Student: The target is a DUF4286 domain-containing protein from Bacteroidota: MIIYNVTTKVTNNINEEWLRWMKQEHIPKIMATGLFHDFRICRLLEQDDQDGPTYSIQYFTDTLENYQTYLSEHAPALRQSSYLLFGSQFVSFRTVMQVV

The starting nanobody, numbered sequentially along its chain, is: QVQLVETGGGLVQAGGSLRLSCAASGRTDGIGAMAWFRQAPGTEREFVALISRKGTASYADSVKGRFVISRDNDKNMAYLQMNSLKSEDTAIYYCGAEDLRYLPGGGFLDAFPYWGQGTQVTVSS

Computed backbone of the complex, before any changes:
């Protein structure tokens, strides 16, 4: 099992709108690719949240090939749409992991 | 390394058309999406269009219906057909390319480690 993890820090002023958009639009669009079969979104605890909270969004798939297809064919447009809406008011770091 | 070279810029009257080309060379087998951005003096670099490796295109709202992005993977080329040009399309146009061997970090622009030097498009009224 492969986990595509996106860790995202958002500024306080976009947090409510960003979280709503993530749950109602962005995550559903990613799931609609059919390349991931489950997701989880968590807020990171024990962080310096003065400037805004940090979230982990994990997408679950069975093969590295599904992740690579997402990265090459879907991620560019989806990252562009995030940038259009929120600009530089969030920053993301991405890791791909295998369940051992 | 990947090198990108843009061609096809120039002076055109409003309502006219231009076709930009982006030639990729070097280690091109890892190229993912290719994209066009533009920058007018005193402005931030603006997204114009992108095309995935398999040919799925996405456009900025300001150019939808007027611009068409395409690519030829055998030739390592991307193209931007610009129709119904307006004075606000005047800018330097940059080609960018993803490298699928590296995870994108940070923001959207960091997904494009390779950029050309740009080609000037000037639309006169």

Every structure and binding outcome here is a computed prediction, and none comes from an assay.

The first mutant is S52F, in the binder's CDR2. The starting design has no reliable placement on the target, so the serine's contacts are unknown. Does S52F make a better predicted binder?

Tutor: No, a worse one. The mutant cannot be placed reliably either, so no contacts explain the result.

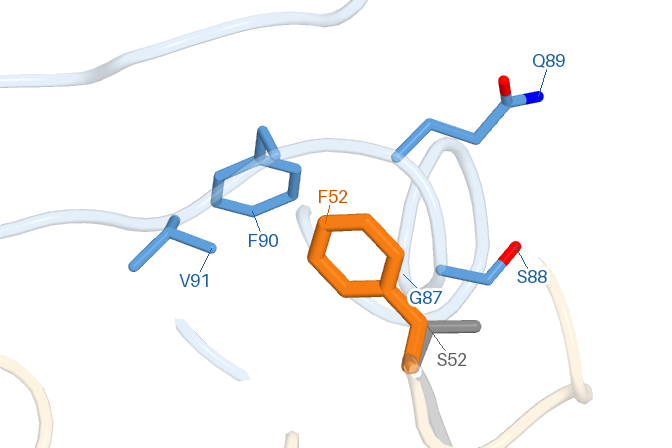
S52F with the old binder laid onto the new pose, showing the old side chain in gray, the new one in orange and target residues G87 to V91 in blue. Each close-up shows one of several predicted models, with close polar atoms joined by dashes; the text follows the consensus of the predictions, so the two can differ.

Student: Does S58M, at another CDR2 serine with unknown contacts, do anything to predicted binding?

Tutor: Yes, it weakens it. The pose remains uncertain, and so does the cause.

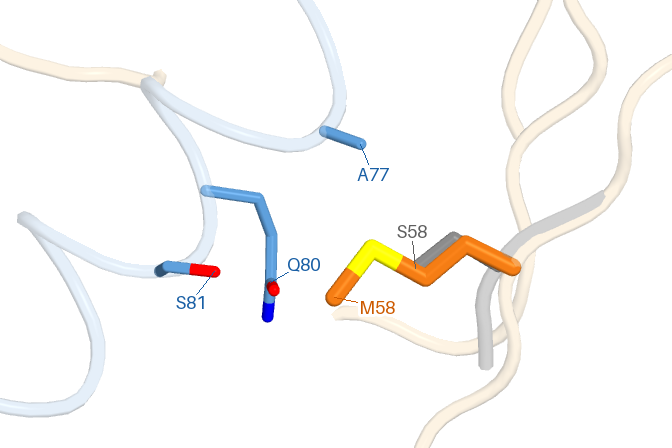
S58M with target residues A77, Q80 and S81.

Student: L50F puts an aromatic ring in place of a CDR2 leucine, also without known partners. Is modelled binding tighter or looser?

Tutor: Looser. There is still no dependable structure to interpret, and the starting design remains the parent.

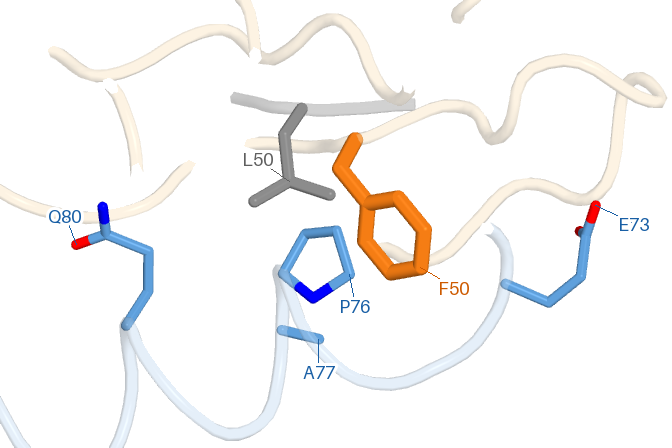
L50F with target residues E73, P76, A77 and Q80.

Student: Back at binder S52, does the long, positive side chain of S52R bring stronger predicted binding than the parent's?

Tutor: No, binding weakens. Both phenylalanine and arginine may be too bulky here, though without a trustworthy pose that is a guess.

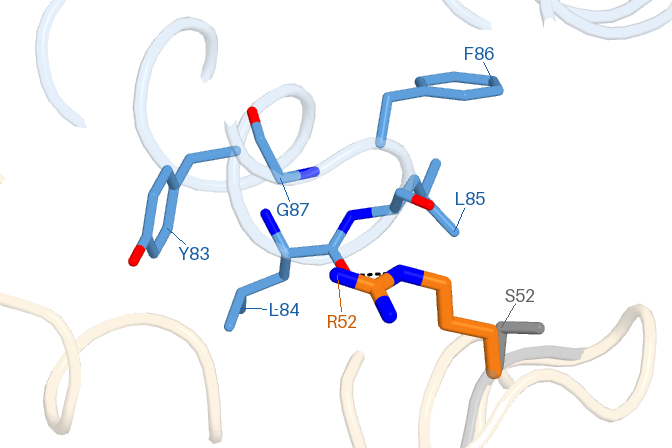
S52R with the old binder laid onto the new pose, beside target residues Y83 to G87.

Student: G105S replaces a CDR3 glycine whose contacts are likewise unknown. Does it make a better binder in the predictions?

Tutor: Yes, it does, and this mutant becomes the parent. The binder now has a credible pose, with its S105 brushing target strand residues S92, F93 and R94. Such light contact suggests that serine, being less flexible than glycine, may help mainly by steadying the loop.

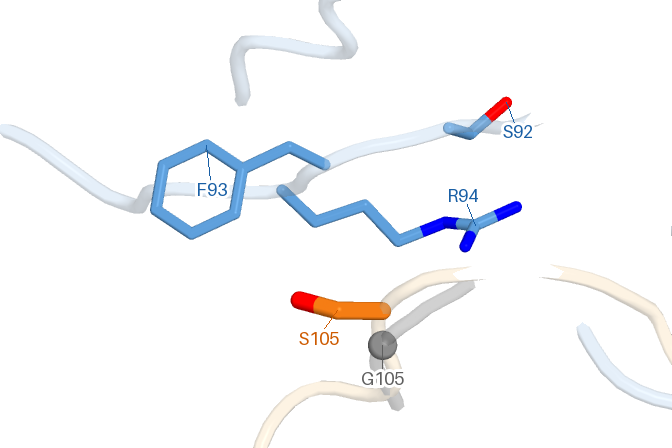
G105S with target residues S92, F93 and R94.

Student: In this parent, binder S52 rests against target E73 and hydrogen-bonds to it. Does S52G affect computed binding at all?

Tutor: Yes, it weakens it, and the pose becomes uncertain. Glycine has no hydroxyl to offer the glutamate. Since the larger replacements also lose in the starting design, this position seems to suit a small hydrogen-bond donor.

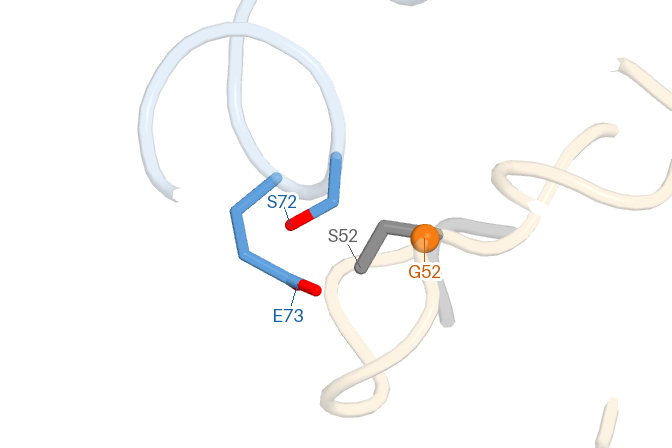
S52G with target residues S72 and E73.

Student: Binder T56, in CDR2, only grazes target E73. Is binding expected to be tighter or looser after T56I?

Tutor: Tighter, so T56I joins G105S in the parent. I56 lies more fully against target E73. Glutamate has a hydrocarbon stem beneath its charged tip, and isoleucine plausibly covers that better than threonine does.

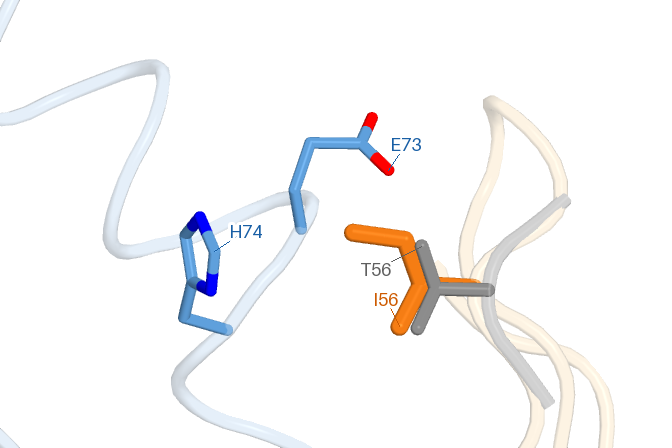
T56I with target residues E73 and H74.

Student: Binder S58 now sits in faint contact with target A77 and Q80. Does S58M bring stronger predicted binding than this parent's?

Tutor: No, binding weakens. The methionine does settle against target A77, Q80 and S81, so the contacts alone do not explain the loss. More contact need not mean a better fit.

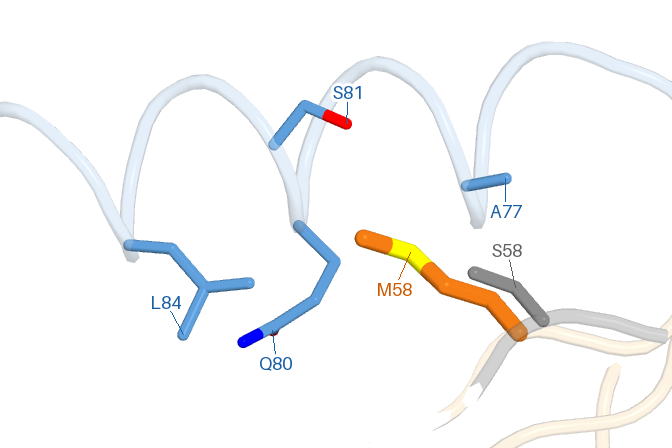
S58M with target residues A77, Q80, S81 and L84.

Student: I56D puts an acid where the binder's isoleucine leans on target E73. Does that make a better modelled binder?

Tutor: No, a far worse one, with no reliable placement. Aspartate probably repels the glutamate while giving up the nonpolar contact. That fits the order at this position: isoleucine improves on threonine, and a negative charge costs heavily.

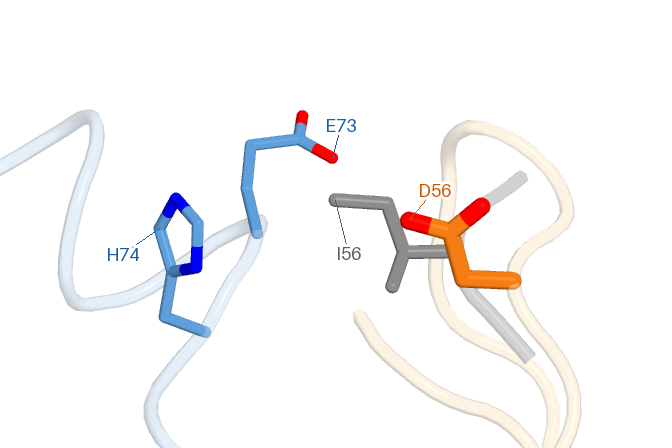
I56D with target residues E73 and H74.

Student: Binder L103, in CDR3, nestles against target L71, R94 and T95. Does L103W do anything to predicted binding?

Tutor: Yes, it weakens it greatly, and the pose is no longer dependable. Leucine fits where a target helix meets a strand, and tryptophan's rigid double ring is probably too large for that space.

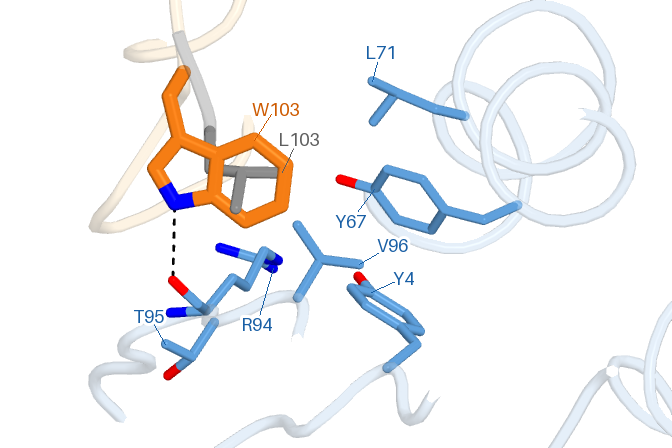
L103W with target residues Y4, Y67, L71, R94, T95 and V96.

Student: Binder A111, also in CDR3, just reaches target R79. Tighter or looser computed binding after A111M?

Tutor: Tighter, and A111M is carried forward with G105S and T56I. M111 lies against target R79, where its long, flexible side chain may cover the arginine's hydrocarbon stem. That apparently outweighs the contacts lost elsewhere, between binder L50 and target A77 and between binder E98 and target P76.

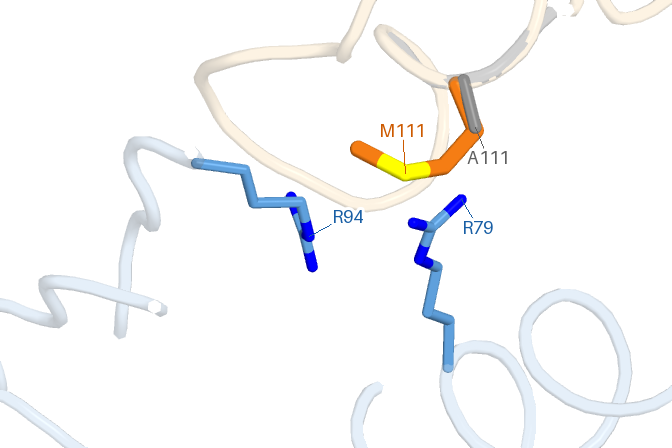
A111M with target residues R79 and R94.

Student: In the new parent, binder S58 hydrogen-bonds to target Q80. Does S58M bring stronger predicted binding in this setting?

Tutor: No, binding weakens sharply, and the binder's placement becomes doubtful. Methionine loses in every background tried, perhaps because it is too large here. This time it also removes a hydrogen bond, which may explain the steeper fall.

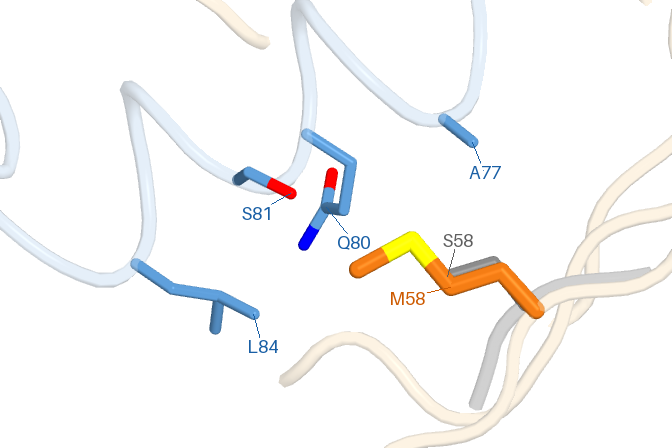
S58M in the parent carrying M111, with target residues A77, Q80, S81 and L84.

Student: The backbone of binder G106, in CDR3, hydrogen-bonds to the backbone of target S92. Does G106N make a better predicted binder?

Tutor: No, a worse one. N106 makes a backbone hydrogen bond to target R94 instead, and binder L109 gains contact with target Y83. However, binder E98 loses its salt bridge to target R79, and binder L103 comes away from target R94 and T95. Glycine may permit a loop shape that holds these interactions together.

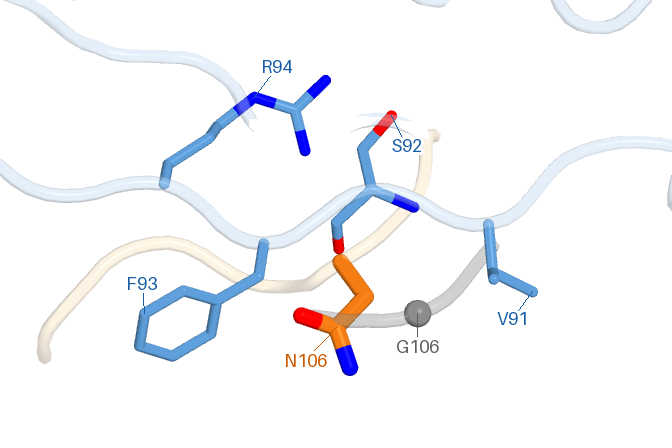
G106N with target residues V91, S92, F93 and R94.

Student: Binder F112, in CDR3, has no consistent contact with the target. Does F112Y change modelled binding at all?

Tutor: Not really, it's about neutral, and the parent keeps F112. The tyrosine skims target P76, while binder L50 loses contact with target Q80. The added hydroxyl seems to offer little at the interface's edge.

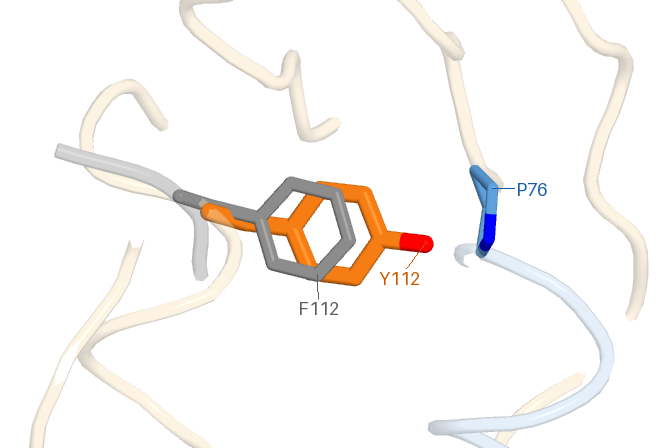
F112Y with target residue P76.

Student: Binder R53, in CDR2, makes only glancing contact with target S72 and E73. Is predicted binding tighter or looser after R53S?

Tutor: Much looser. The serine still brushes target S72, but binder S52 loses its hydrogen bond to target E73, and binder K54 loses its backbone hydrogen bond to the same residue. Arginine may support the loop's shape or supply helpful positive charge near the glutamate, despite touching so little itself.

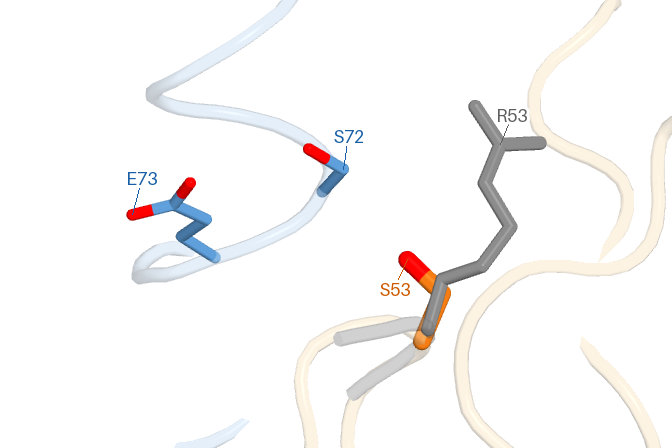
R53S with target residues S72 and E73.

Student: Binder L50 rests on target P76 and Q80. Does L50I bring stronger computed binding than the parent's?

Tutor: No, binding weakens. I50 keeps the contact with target P76 but loses Q80. Isoleucine branches closer to the backbone and probably fills the space differently. With L50F also losing in the starting design, leucine's particular shape seems to matter.

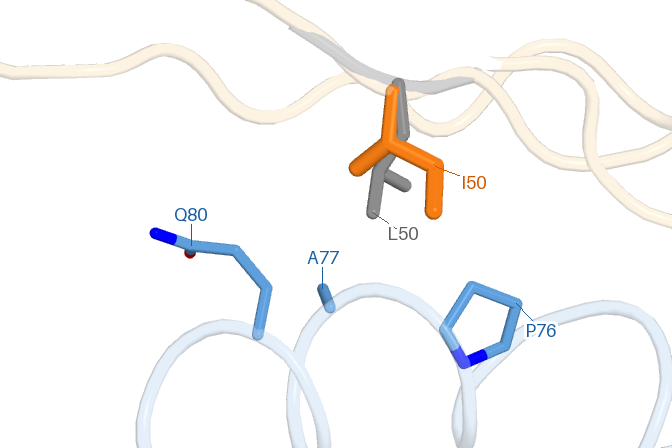
L50I with target residues P76, A77 and Q80.

Student: Which design comes out best overall?

Tutor: The one carrying T56I/G105S/A111M. It is predicted to bind far better than the starting design, with moderate confidence in its modelled interface. Its sequence is: QVQLVETGGGLVQAGGSLRLSCAASGRTDGIGAMAWFRQAPGTEREFVALISRKGIASYADSVKGRFVISRDNDKNMAYLQMNSLKSEDTAIYYCGAEDLRYLPSGGFLDMFPYWGQGTQVTVSS

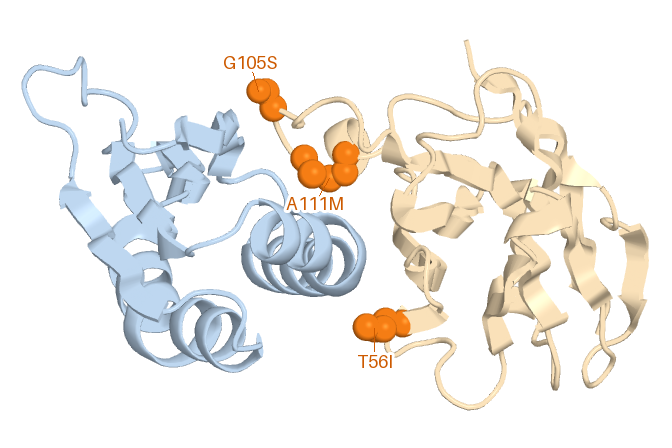
The whole final complex, with the target in pale blue, the binder in pale orange and the side chains that differ from the start as orange spheres.

Student: So what does this target want from a binder?

Tutor: Around target E73, the predictions favor hydrogen bonds combined with nonpolar cover. In the binder, that means a small donor at S52, a backbone hydrogen bond from K54 and a hydrophobic side chain at I56, with R53 retained beside them.

Along the rest of the helical surface, they favor mostly hydrophobic side chains. Binder L100 meets target L71 and S72, binder A33 and L50 meet target P76, and binder F47 and L50 meet target Q80. Binder F108 spans target R79, Q80 and Y83, and the flexible M111 adds to the cover on R79. Polar partners complete this patch, with binder E98 forming a salt bridge to target R79 and binder S58 hydrogen-bonding to target Q80.

At the target strand from S92 to V96, they favor a closely fitted CDR3. Binder L103 bridges to target L71, binder P104 makes a backbone hydrogen bond to target R94, binder S105 rests on target F93, and binder G106 pairs with the backbone of target S92.

In the binder, the predictions disfavor added bulk at 52, 58 and 103, glycine at 52, negative charge at 56, serine at 53, asparagine at 106, and exchanging L50 for isoleucine or phenylalanine.